# Mutating a minibinder against a GNAT family acetyltransferase

The target is an acetyltransferase (GNAT) family protein from Pseudomonadota.

Target sequence: MNQRSLRHGVHWRPLTALDLPSVEAIAAAVHPDFPEDVAVFAERQRLYPDGTRLLELAGTPSGYVLSHPWHFQALPALNSLLGAIPADASTYYLHDLALLPAARGTGAAGIIVEEMIAHARASGFASMSLVAVNASQGFWQKHGFAVHDAPELAEKLASYEDAARFMVKTLT

Starting binder sequence: MIEQLQLAEVRDKIFGVFRDDDGELQVIILRREPGGRARIIWMSVRDPEIERLAAEALARDLGLESVEPLQ

All structures here are modeled, so every effect on binding is a prediction rather than a measurement.

1. How does the starting binder, our first reference, respond to K13L in strand 2 and I41S in strand 4? Predicted binding is much weaker. Leu13 still rests against the target's Glu24 and Val38, but cannot form the salt bridge that Lys13 makes with Glu24. Ser41 gives up Ile41's faint contact with target residues Asp37 to Ala39. The lost charge pair is a plausible cause, although the two mutations are not tested separately. Neither is kept.

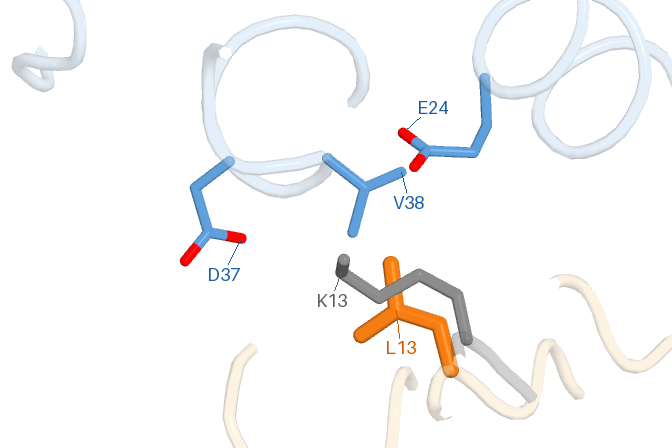
K13L is shown with the old side chain in gray, the new one in orange, and target residues Glu24, Asp37 and Val38 in blue. The close-ups each come from a single predicted structure, whose polar contacts are dashed; the text goes by what most predictions agree on, which may be fewer bonds.

2. What does A57S do in the binder's helix? Predicted binding is essentially unchanged. Neither alanine nor serine has a lasting contact with the target here, so the added hydroxyl has no evident partner across the interface. The reference keeps Ala57.

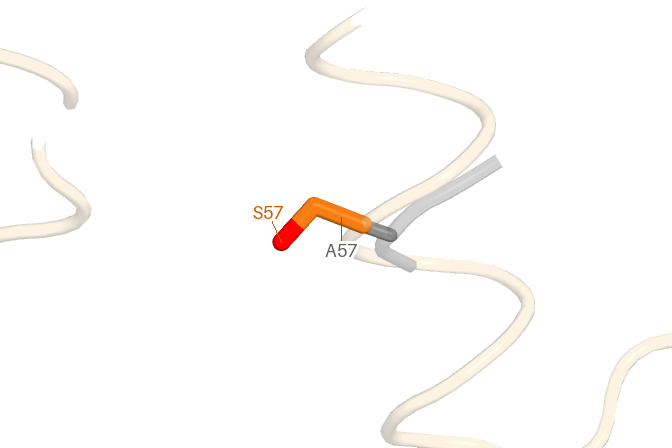
A57S is shown with no target residue near enough to draw.

3. What follows from D12W, in the loop between the binder's first two strands? The mutant underperforms badly in silico. Asp12 sits near the target's Glu24, so removing its negative charge might seem helpful, yet the mutant cannot be placed reliably on the target. The loop may need a small polar residue to turn properly, and Asp12 stays.

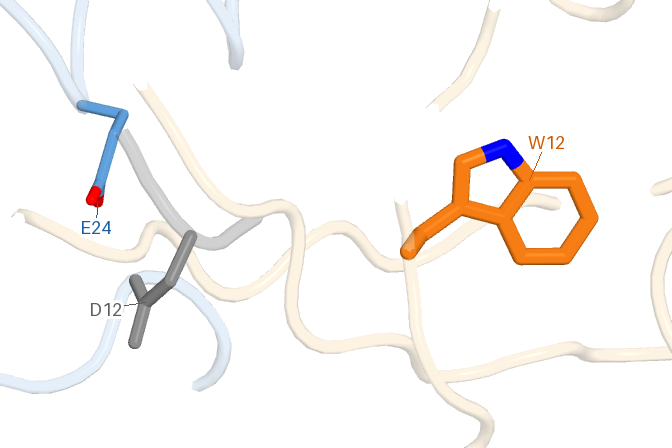
D12W is overlaid on the reference pose beside target Glu24.

4. How does F15L in strand 2 fare? Predicted binding is far weaker. Phe15 lies against the target's Leu20, Pro21, Glu24 and Val38, spanning two helices, whereas the leucine mutant has no dependable binding mode. Leucine is also hydrophobic, which suggests that this site needs the breadth of a flat ring. Phe15 is retained.

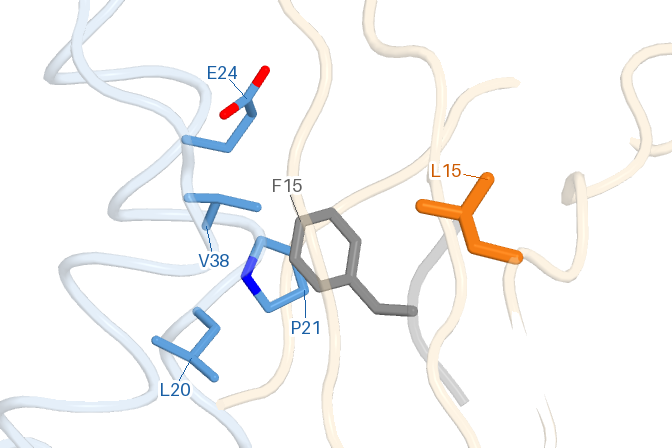
F15L is overlaid on the reference pose among target Leu20, Pro21, Glu24 and Val38.

5. What happens when A8R in strand 1 accompanies F15Y? The pair underperforms by a wide margin in silico and is dropped. In the reference, Ala8 and Phe15 both touch the target's Pro21, while the mutant's placement is too uncertain to assign contacts. A long charged arginine or an extra ring hydroxyl could disturb this nonpolar contact, and either or both may be responsible.

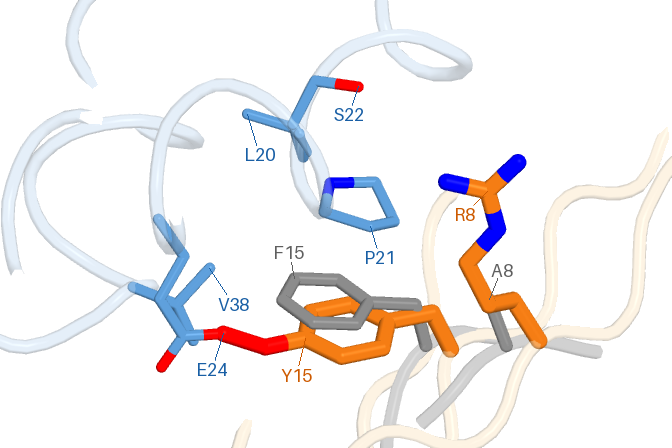
F15Y and A8R appear with target Leu20, Pro21, Ser22, Glu24 and Val38.

6. What is the effect of Q6G with V10T, both in strand 1? Predicted binding is much weaker, so the reference stands. Gln6 touches the target's Leu18 and hydrogen-bonds to its backbone, and Val10 covers target Pro21, Glu24 and Ala25. No trustworthy complex emerges for the mutant. Glycine removes a side chain and may loosen the strand, while threonine puts a hydroxyl where a methyl group was, but their shares of the loss are unknown.

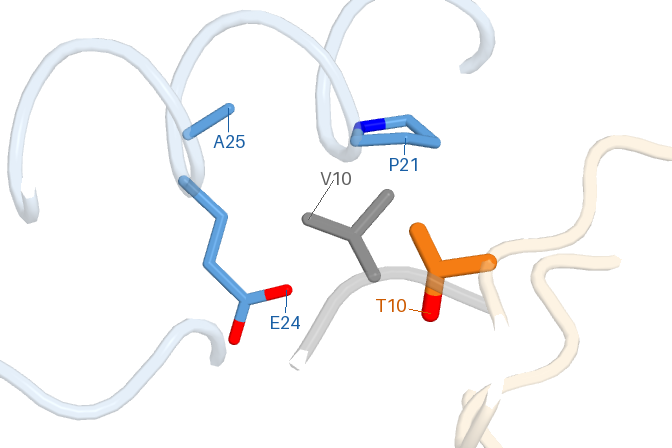
V10T appears with target Pro21, Glu24 and Ala25.

7. How does G16V in strand 2 compare? It outperforms the reference in silico and takes its place. Neither residue contacts the target steadily, but the binder's Ser44 now rests against target Arg46. Valine favors β-strands much more than glycine does, so it may steady the segment carrying the binder's interface residues Phe15 and Val17.

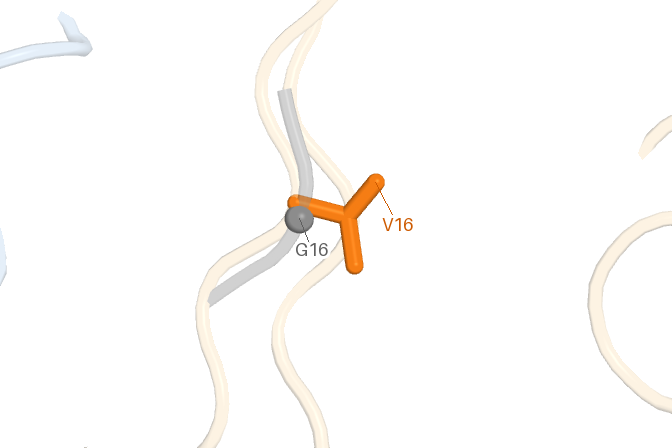
G16V is shown without target residues, as none lies close by.

8. What comes of combining F15Y with W42Y in strand 4? Predicted binding is far weaker, and both mutations are discarded. Tyr15 keeps the phenylalanine's contacts and adds a hydrogen bond to target Glu24. Tyr42, like the tryptophan, lies on target Ala39, Ala42 and Glu43, and it adds a hydrogen bond to Arg46. However, the binder's Arg11 loses its packing and salt bridge with Glu24, and its Val10 parts from target Ala25. The new hydrogen bonds apparently fail to offset these losses or the smaller ring at position 42.

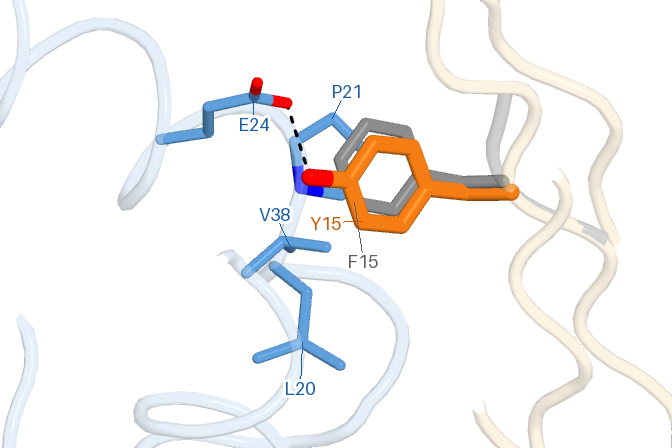
F15Y appears with target Leu20, Pro21, Glu24 and Val38.

9. Where do D12T in the loop and I29H in strand 3 leave the design? This mutant underperforms severely in silico and is set aside. Ile29 makes a hydrophobic contact with target Val38, and Asp12 lies near target Glu24, but the mutant finds no convincing position on the target. Polar histidine may suit Val38 poorly. The loop could also be at fault, since replacing Asp12 alone is costly in mutant 3.

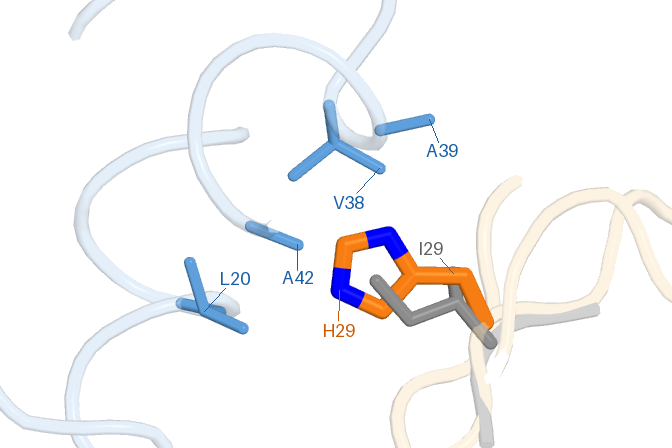
I29H is overlaid on the reference pose near target Leu20, Val38, Ala39 and Ala42.

10. What does L25E in strand 3 change? Predicted binding is stronger, and L25E joins G16V in the reference. Leu25 has no persistent target contact, while Glu25 just grazes the target's Ala17 and Arg46. The binder's Gln6 also gains contact with target Pro21. A long polar side chain may suit this edge of the interface better than leucine, though such light contacts leave the reason uncertain.

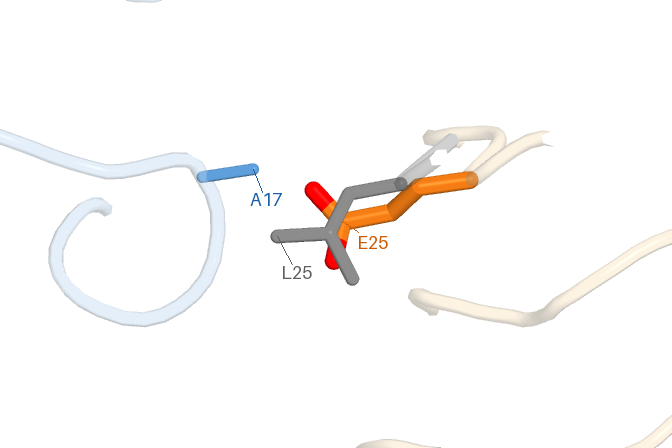
L25E appears beside target Ala17.

11. How does the binder respond to K13P together with the loop mutation S44A? Predicted binding is much weaker, and neither is carried forward. In the reference, Lys13 pairs with target Glu24 and touches Val38, while Ser44 meets target Arg46. The mutant cannot be positioned with confidence. Proline removes the positive charge and a backbone hydrogen-bond donor, so it may damage both the salt bridge and the strand, though S44A could contribute.

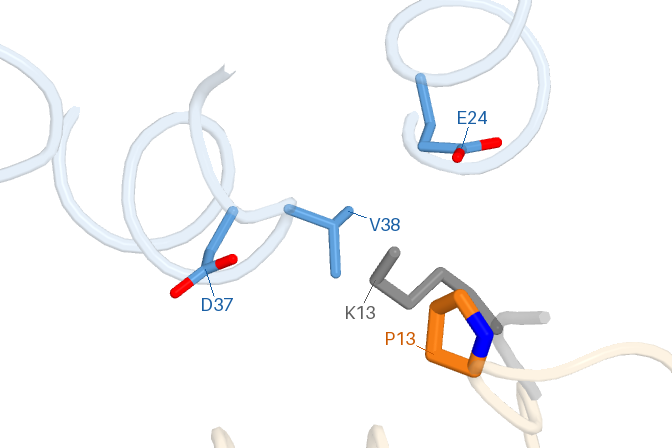
K13P appears with target Glu24, Asp37 and Val38.

12. What if K13L is paired with V27L in strand 3? The mutant greatly underperforms in silico, leaving the reference as it is. Leu13 again keeps its packing but loses the salt bridge to target Glu24. Leu27 only brushes target Ala17 and Leu20, as valine does, and now Ala42 too. The binder's Gln6 loses its hydrogen bond to target Leu18 and its contact with Pro21, and binder Arg11 leaves target Ala28. Every mutant lacking Lys13 fares poorly, which points to its charge, although each carries a second mutation.

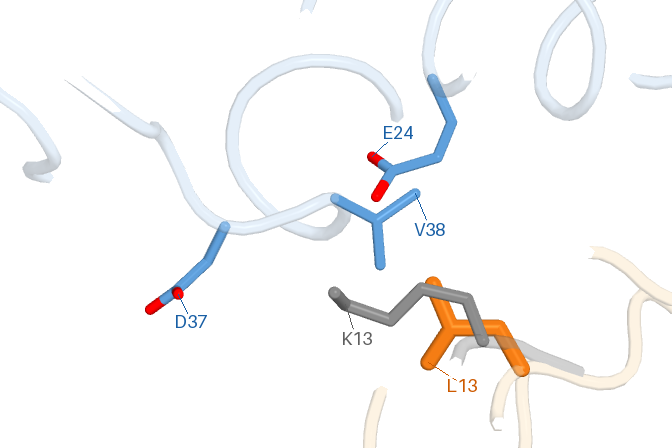
K13L is shown facing target Glu24, Asp37 and Val38.

13. What results from A55R in the helix and S66N in a later loop? The pair outperforms the reference in silico, and both are adopted. Neither position has a stable target contact before or after, although the binder's Glu25 now settles against target Ala17. The contacts do not really explain the gain, and neither mutation can be credited alone.

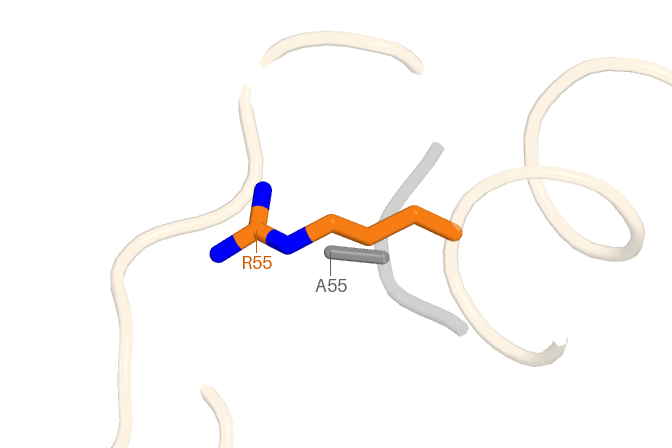
A55R is shown with the previous binder overlaid on the new pose and no target residue within drawing range.

14. What does reversing a charge with E25K do? Predicted binding stays about level, so Glu25 remains. Lys25 preserves the contact with target Ala17 and also reaches Leu18. Since opposite charges serve similarly, the earlier gain at this position probably does not rest on a specific charge attraction.

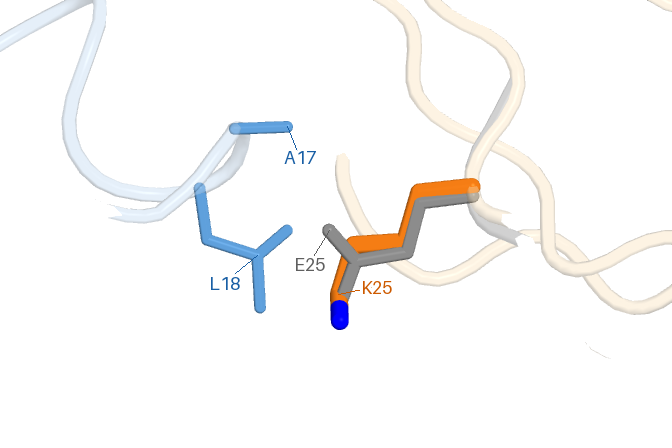
E25K appears with target Ala17 and Leu18.

15. How does Q6L in strand 1 fare? It performs on a par with the reference in silico and is not adopted. Leu6 loses the hydrogen bond to the backbone of target Leu18 but still lies against Leu18 and Pro21. That bond therefore seems dispensable when a nonpolar side chain maintains the packing.

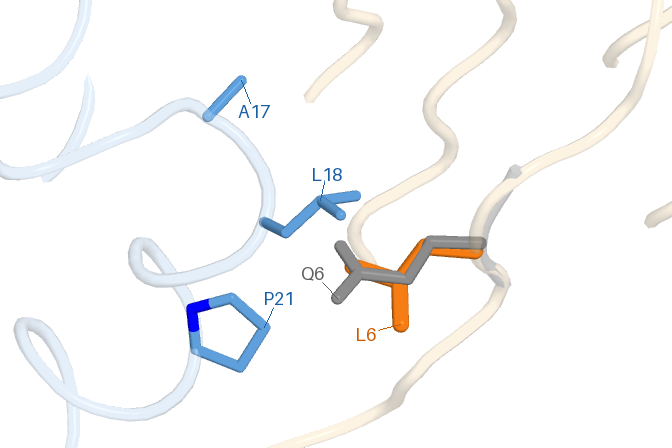
Q6L appears with target Ala17, Leu18 and Pro21.

The best design carries G16V, L25E, A55R and S66N. Its predicted binding is far stronger than that of the starting binder, and its interface is modeled with confidence.

Final binder sequence: MIEQLQLAEVRDKIFVVFRDDDGEEQVIILRREPGGRARIIWMSVRDPEIERLAREALARDLGLENVEPLQ

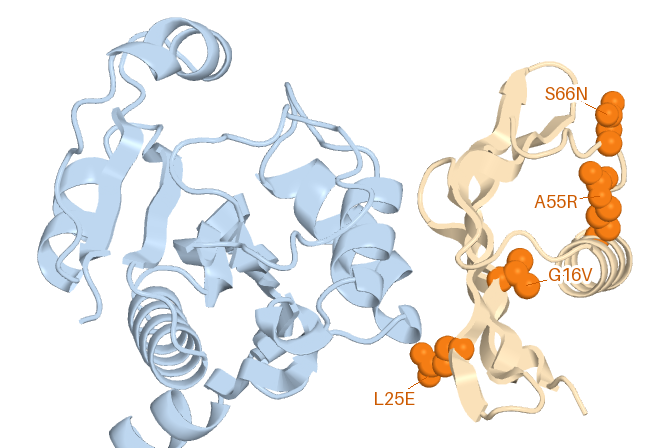
The final complex shows the target in pale blue and the binder in pale orange, with the side chains changed from the start as orange spheres.

Against this target, the predictions favor a β-sheet that lays nonpolar side chains across two helices. The binder's Phe15 is central, with Ala8 and Val10 on target Pro21, Val17 on target Leu18, and Ile29 on target Val38. Its Trp42 supplies a broad ring for target Ala39, Ala42, Glu43 and Arg46, and its Ser44 adds a backbone hydrogen bond with that arginine. The target's Glu24 appears to want positive partners, provided by binder Arg11 and Lys13.

Around this core, the predictions favor valine over glycine at binder position 16 and a long charged residue of either sign at 25, and they accept glutamine or leucine at 6. Arg55 and Asn66 help when introduced together, for reasons that are unclear. The predictions argue most directly against leucine at 15 and tryptophan at 12. On the less certain evidence of paired mutations, they also discourage removing the charge at 13, putting glycine or proline into the contacting strands, and introducing more polar side chains at 8, 10, 15, 29 or 42, even where these offer new hydrogen bonds.